Designing a minibinder against ribosomal protein L7Ae

A leucine sits on the surface of a helix in ribosomal protein L7Ae from Lactobacillus iners, with a methionine and a phenylalanine nearby and several lysines around them. This site is our target, and we compare a series of variants of an 80-residue helical minibinder against it. Every structure and outcome described here comes from a model's prediction, and none from an experiment.

Target sequence: MINRLNNKALNMLGLAQKAGKMVGGYDATNIAILNKKAILVFIASDISNNTREKVLFACQKNNINVCRQFSTAELSHIMGKNRKILAVTDSGFAKAIMKKINEGE

Starting binder sequence: NNDTPEEKRQKDDLEEQLYEVLAEFYQLEFQGKLSEEDKREALRLIRGFSAVASNPKKTVEDKRQYLEKVQKLLAKIQAQ

A model of the two together, with the target as the first chain:
């Protein structure tokens, strides 16, 4: 059972999904990075090292913010399907989510 | 983009406020507290704001008007 998510950042990620302002999965995220549509990328904390490094390199090359604090289980719960990587494609949602991440520290 | 530093600060502040209000709608929906009519209206406003926020020609006043619409809906729901 996934722990109850009291994390406001994950709530806003779910809102971004309902608003059509995110993409999920490695391929869709990579396309969004290359097309300059990805603003904030989530990489599951428990993803393989090889996949993590490839996505991190792409994000660093393109100056894209990355969040790595959430597990595959937490991200998948929000997405409603198994996802280890996803991207927020709207600057407003991305800024608001990053603020909640910083506040939860 | 013709925004002054002050206009950019105002836009950023309005966008922050909007996302916090919208997150309250999400929480209400997650708790099963939104009627289907209110859910439909909230989603319409959420998607409309994203189009405004992505449009460089939208002004501070455009964003303020949109925030007011969303805040009014939330206040109506919370008053019930």
């Amino acid at each position: 059972m996934i722990n109850r998510l009291n994390n406001k950042a994950l709530n806003m990620l779910g809102l971004a999904q309902k608003a059509g302002k995110m993409v999920g999965g490695y391929d869709a995220t990579n396309i969004a990075i290359l097309n300059k549509k990805a603003i904030l990328v989530f990489i599951a904390s428990d993803i393989s090292n090889n996949t993590r490094e490839k996505v991190l390199f792409a994000c660093q090359k393109n100056n894209i913010n990355v969040c790595r604090q959430f597990s595959t289980a937490e991200l998948s719960h929000i997405m409603g399907k198994n996802r280890k990587i996803l991207a927020v494609t709207d600057s407003g949602f991305a800024k608001a989510i990053m603020k909640k991440i910083n506040e939860g520290e | 983009n013709n925004d002054t530093p002050e206009e950019k600060r105002q836009k950023d502040d309005l966008e922050e406020q909007l996302y916090e209000v919208l997150a309250e709608f999400y929480q209400l929906e997650f708790q099963g507290k939104l009627s289907e009519e209110d859910k439909r209206e909230a989603l319409r406003l959420i998607r409309g704001f994203s189009a405004v926020a992505s449009n460089p020609k939208k002004t501070v006043e455009d964003k303020r008007q949109y925030l007011e619409k969303v805040q009014k809906l939330l206040a109506k729901i919370q008053a019930q």

Each candidate is built from, and compared with, the best design so far, which we call the template. At first, this is the starting binder.

The first candidate has leucine in place of Ser50, on the binder's second helix, and computed binding goes down. The serine only grazes the target's Ala19, Lys21 and Phe93. With leucine, the model cannot place the binder reliably, so we can only infer that the larger side chain lacks room.

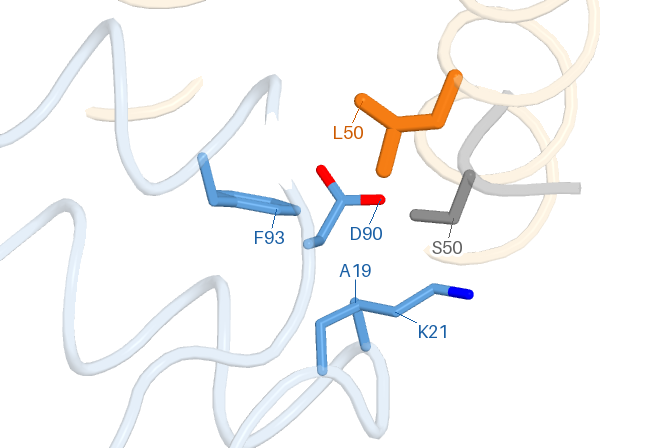
Leucine (orange) in place of Ser50 (gray), with the target's Ala19, Lys21, Asp90 and Phe93 in blue. Here and below, any dashes link polar atoms that lie close in one sampled model; the description keeps to bonds found in a majority of the models.

Next door, glutamine in place of Phe49 is predicted to strengthen binding. The phenylalanine has no lasting contact with the target, whereas glutamine rests against the target's Phe93. This new packing may outweigh the loss of a hydrogen bond from the binder's Tyr19 to the backbone of that same residue. The candidate becomes the template.

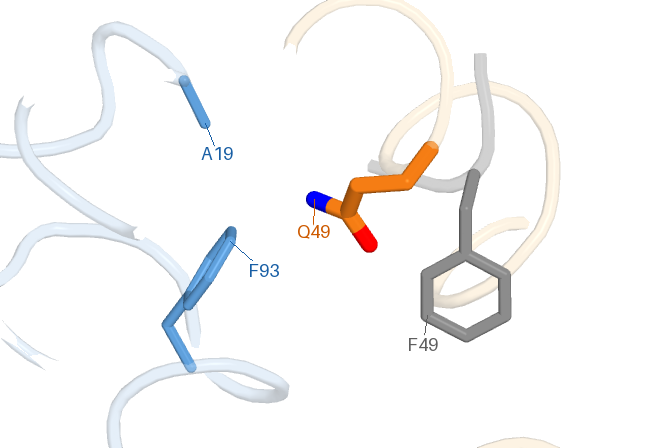
Glutamine in place of Phe49, with the target's Ala19 and Phe93.

On the first helix, methionine in place of Glu16 comes with aspartate in place of Glu20, and computed binding goes up. Glu16 forms a salt bridge with the target's Lys99; methionine gives that up and lies against the target's Ala96, Lys99 and Lys100. Lysine has a long hydrocarbon stem, so it can suit a nonpolar partner. Asp20 keeps the salt bridge to the target's Lys100, though without the glutamate's packing, and the binder's Tyr26 now reaches the target's Leu15. We cannot credit either substitution alone, and both are carried forward.

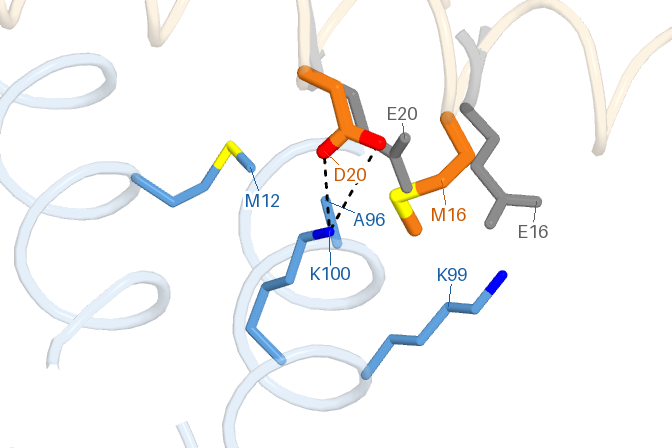
Methionine in place of Glu16 and aspartate in place of Glu20, with the target's Met12, Ala96, Lys99 and Lys100.

Tyrosine in place of Leu22, also on the first helix, is expected to hurt badly. The leucine meets the target's Leu15 in a simple hydrophobic pairing, and the tyrosine variant has no dependable bound structure. A broad, rigid ring is probably too bulky for this spot. The template stays.

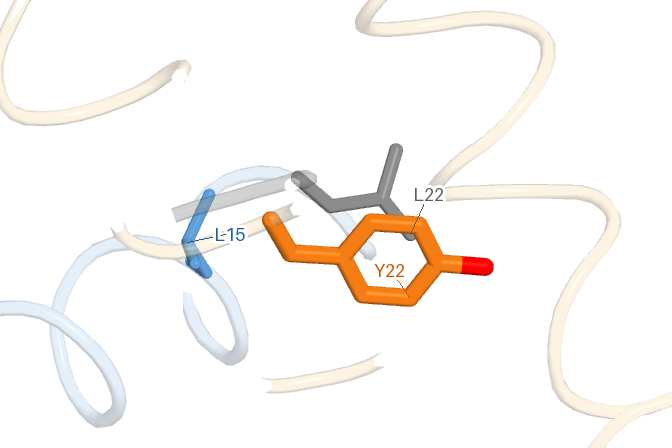
Tyrosine in place of Leu22, with the target's Leu15.

With valine in place of Asp20, the design is far less likely to bind, by the model. Valine cannot reproduce the salt bridge to the target's Lys100, and the binder's placement becomes uncertain. The missing charge is a plausible cause, so Asp20 remains.

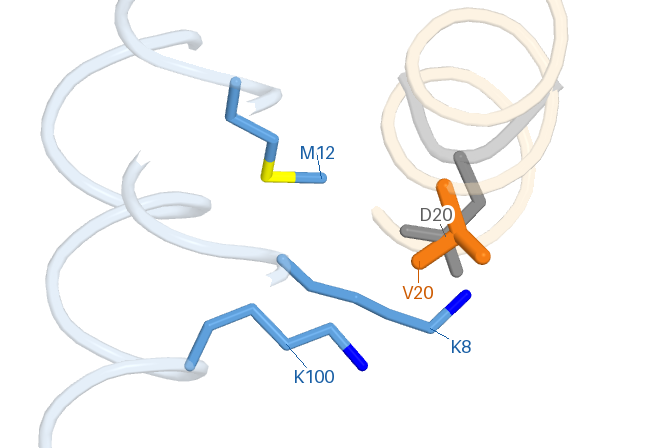
Valine in place of Asp20, with the target's Lys8, Met12 and Lys100.

Aspartate in place of Tyr19 on the first helix, together with proline in place of Leu43 on the second, is predicted to weaken binding greatly. The tyrosine covers the target's Met12, Gly92, Phe93 and Ala96, while Leu43 merely brushes the target's Lys18. The variant yields no trustworthy complex. A charge on a nonpolar patch could be responsible, as could a proline disrupting its helix, and this candidate cannot separate the two. Neither is kept.

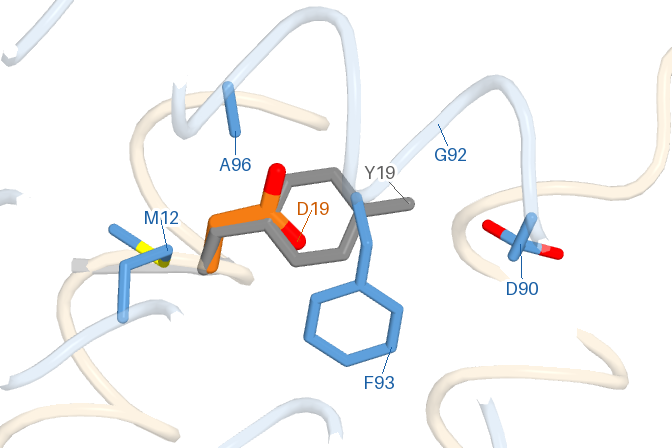
Aspartate in place of Tyr19, laid onto the template's pose, with the target's Met12, Asp90, Gly92, Phe93 and Ala96.

Isoleucine in place of Tyr19 is predicted to diminish binding. It touches the same target residues as the tyrosine, but other contacts shift. The binder's Tyr26 leaves the target's Leu15, its Gln49 leaves the target's Phe93, and its Glu15 comes close to the target's like-charged Asp90. A new hydrogen bond from the binder's Ser50 to the target's Lys21 apparently does not compensate. The smaller, branched side chain may seat the binder differently, and the template keeps tyrosine.

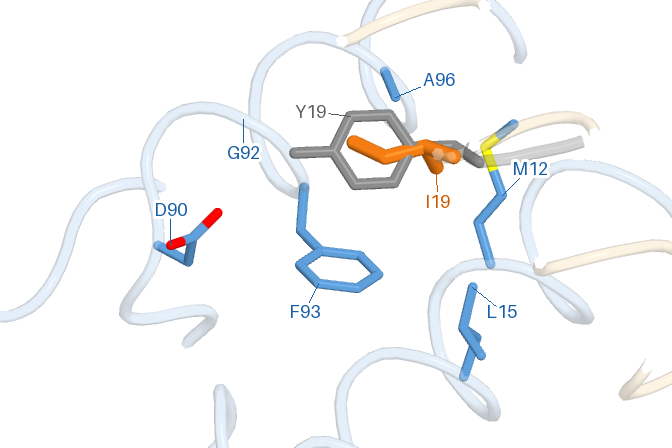
Isoleucine in place of Tyr19, with the target's Met12, Leu15, Asp90, Gly92, Phe93 and Ala96.

The next candidate has tyrosine in place of Gln31 on the first helix and threonine in place of Arg47 on the second, and computed binding goes down. Gln31 skims the target's Arg4, while tyrosine finds no stable partner. Arginine and threonine alike make only glancing contact with the target's Lys18. The backbone of the binder's Ala23 also loses a hydrogen bond to the target's Asn11. These small changes do not clearly explain the result, and both substitutions are dropped.

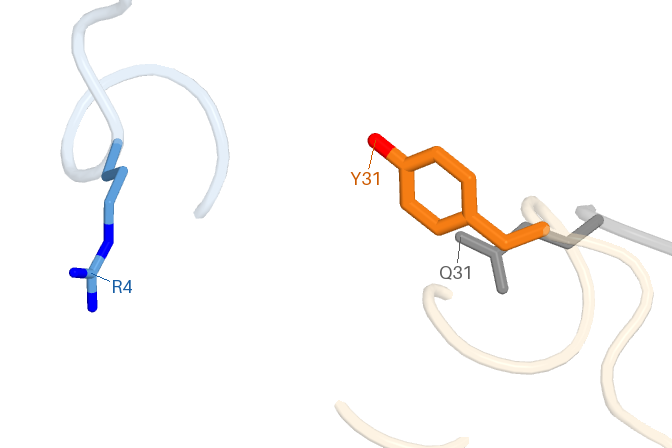
Tyrosine in place of Gln31, with the target's Arg4.

Aspartate in place of Gln27, on the first helix, is expected to hurt. Glutamine lies against the target's Arg4, but the shorter aspartate, despite its complementary charge, only grazes the target's Asn11. The binder also loses the hydrogen bond from its Ala23 backbone to that asparagine, and its Tyr26 parts from the target's Leu15. Reach may matter more than charge here. The template is unchanged.

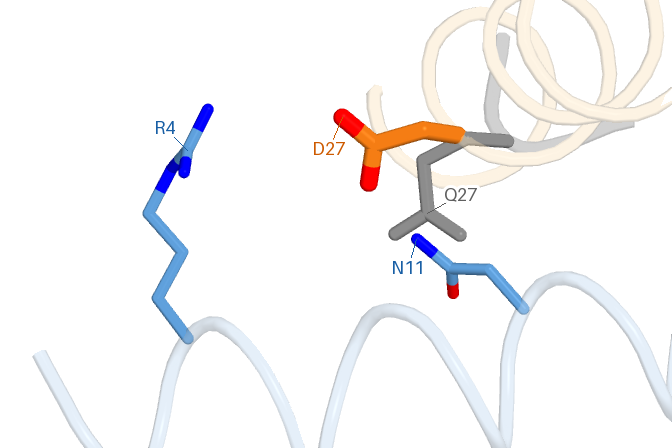
Aspartate in place of Gln27, with the target's Arg4 and Asn11.

Glycine in place of Gln27 makes the design less likely to bind, by the model. The contact with the target's Arg4 disappears again, and glycine only skims the target's Asn11. The binder's Ala23 trades its backbone hydrogen bond for packing against the target's Asn11 and Met12, and its Glu29 loses a salt bridge to the target's Lys18. Both replacements for Gln27 are shorter and less inclined to form a helix, and either property could explain the outcomes. Glutamine stays.

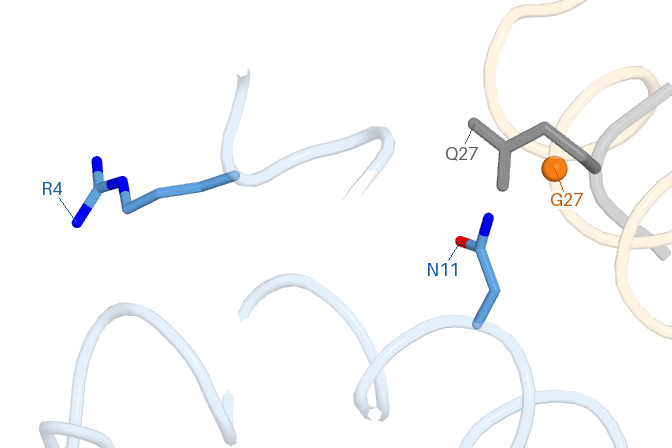
Glycine in place of Gln27, with the target's Arg4 and Asn11.

Further along that helix, aspartate in place of Glu29 leaves computed binding about the same. The salt bridge to the target's Lys18 fades to a light touch as the side chain shortens, which suggests that this bridge contributes little. The template retains glutamate.

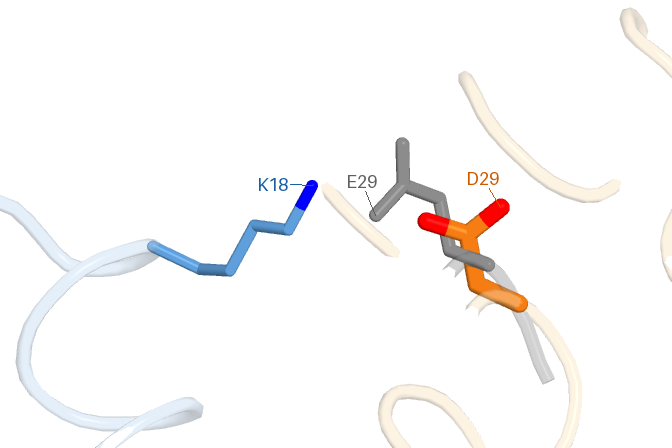
Aspartate in place of Glu29, with the target's Lys18.

Valine in place of Tyr26, on the first helix, is predicted to boost binding greatly. Tyrosine lies on the target's Gly14 and Leu15, and valine keeps both while adding the target's Lys18. The binder's Tyr19 now reaches the target's Leu15, and its Ala23 settles against the target's Asn11 and Met12. The Ala23 backbone hydrogen bond is lost, as is a salt bridge from the binder's Asp12 to the target's Lys95. A compact side chain over the glycine probably lets the helices fit more closely, outweighing those polar losses. This candidate is the new template.

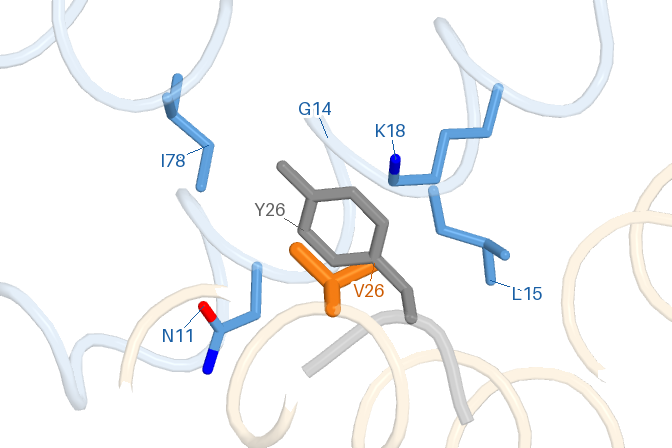
Valine in place of Tyr26, with the target's Asn11, Gly14, Leu15, Lys18 and Ile78.

One turn on, isoleucine in place of Phe30 makes little difference to predicted binding. The ring touches the target's His77 and Ile78, and isoleucine keeps only the latter. The binder's Gln27 gains packing against the target's Asn11, while its Ala23 loses the target's Met12. Either hydrophobic side chain seems to serve, and Phe30 remains.

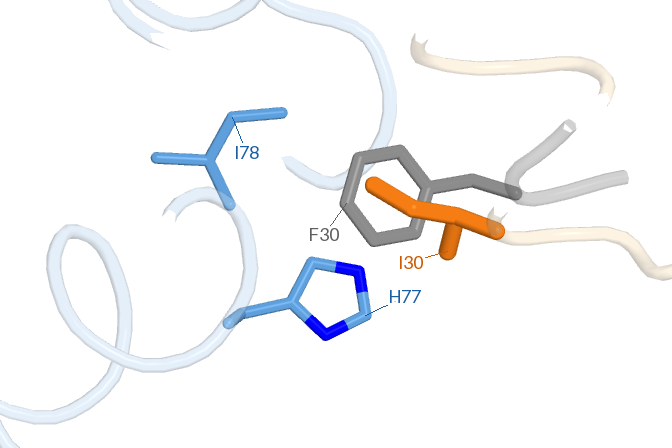
Isoleucine in place of Phe30, with the target's His77 and Ile78.

With methionine in place of Ala23 and leucine in place of Glu29, both on the first helix, computed binding goes down sharply. Methionine keeps the alanine's contacts with the target's Asn11 and Met12 and adds its Leu15. Leucine gives up the bridge to the target's Lys18 and finds no steady partner. Although the binder's Asp12 regains its salt bridge, its Met16, Val26 and Phe30 lose the target's Lys99, Gly14 and Ile78, respectively. Methionine may wedge the helices apart, but the pair does not isolate its effect. Neither substitution is carried forward.

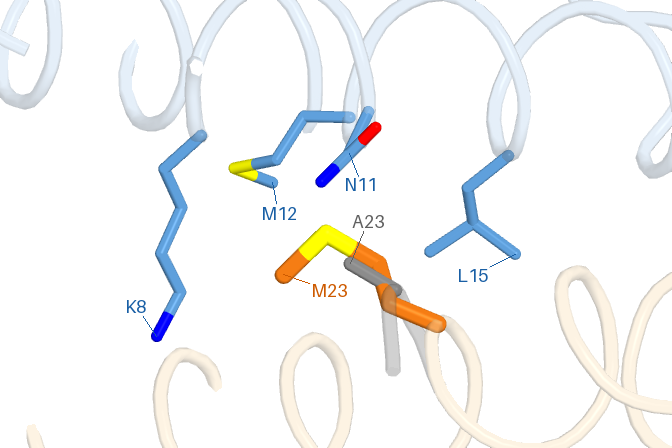
Methionine in place of Ala23, with the target's Lys8, Asn11, Met12 and Leu15.

Glutamine in place of Glu15, earlier on the same helix, is expected neither to help nor to hurt. The glutamate just brushes the target's Gly92, and glutamine makes no lasting contact, as befits a position on the rim. The template stays as it is.

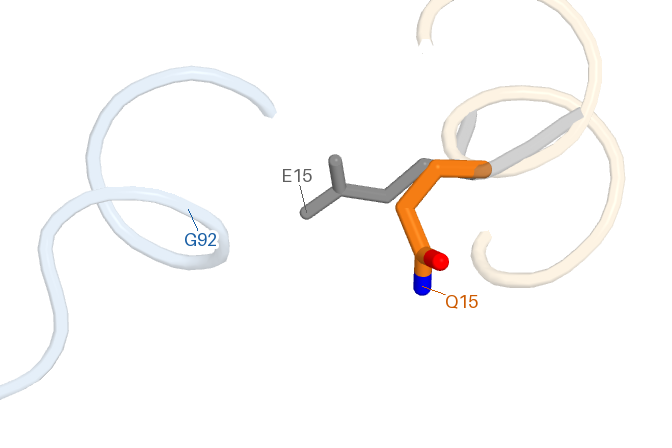
Glutamine in place of Glu15, with the target's Gly92.

Tryptophan in place of Tyr19 is predicted to weaken binding severely. In this template the tyrosine fits among the target's Met12, Leu15, Gly92, Phe93 and Ala96, and with tryptophan the model finds no convincing bound arrangement. Since isoleucine also fares worse, the spot appears to need a particular size and shape, beyond a hydrophobic or aromatic surface. Tyrosine is kept.

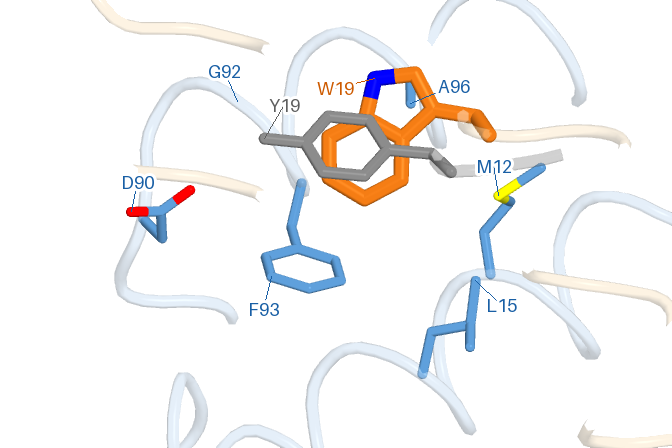
Tryptophan in place of Tyr19, with the target's Met12, Leu15, Asp90, Gly92, Phe93 and Ala96.

The best design overall thus differs from the start by Met16, Asp20, Val26 and Gln49. By the model it is far more likely to bind than the starting binder, and its interface is predicted with confidence.

Final binder sequence: NNDTPEEKRQKDDLEMQLYDVLAEFVQLEFQGKLSEEDKREALRLIRGQSAVASNPKKTVEDKRQYLEKVQKLLAKIQAQ

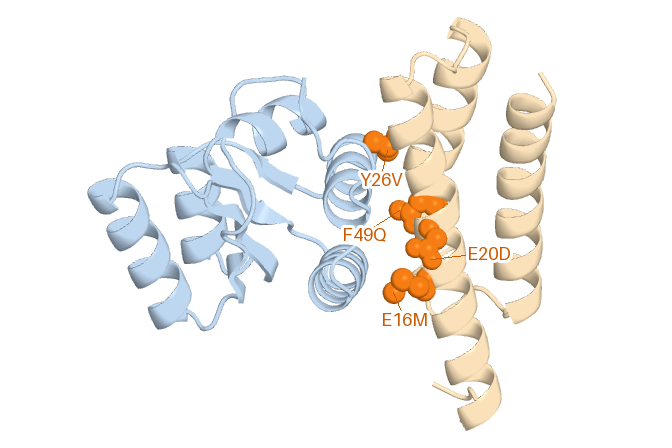
The whole final complex, with the target in pale blue, the binder in pale orange and the side chains that differ from the start as orange spheres.

For this target, the predictions favor a binder helix that lays a closely fitted, mostly nonpolar face over the target's Met12, Gly14, Leu15 and Phe93. On the binder, that face calls for tyrosine at 19, leucine at 22, a compact valine at 26 and probably a small residue at 23, while 30 accepts phenylalanine or isoleucine. Around it, the predictions favor methionine at 16 paired with an acid at 20 facing the target's Lys100, and glutamine at 27, which in the final design forms a hydrogen bond to the target's Asn11. The second helix lends support, with Ile46 against the target's Leu15, Lys18 and Ala19, Arg47 hydrogen-bonded to the backbone of the target's Lys18, and Gln49 against the target's Phe93.

Binder positions 15 and 29 tolerate the conservative changes tried. The predictions argue against extra bulk at 19, 22 and 50, and probably 23, and against shrinking 19, shortening 27 or replacing the acid at 20 with a nonpolar side chain.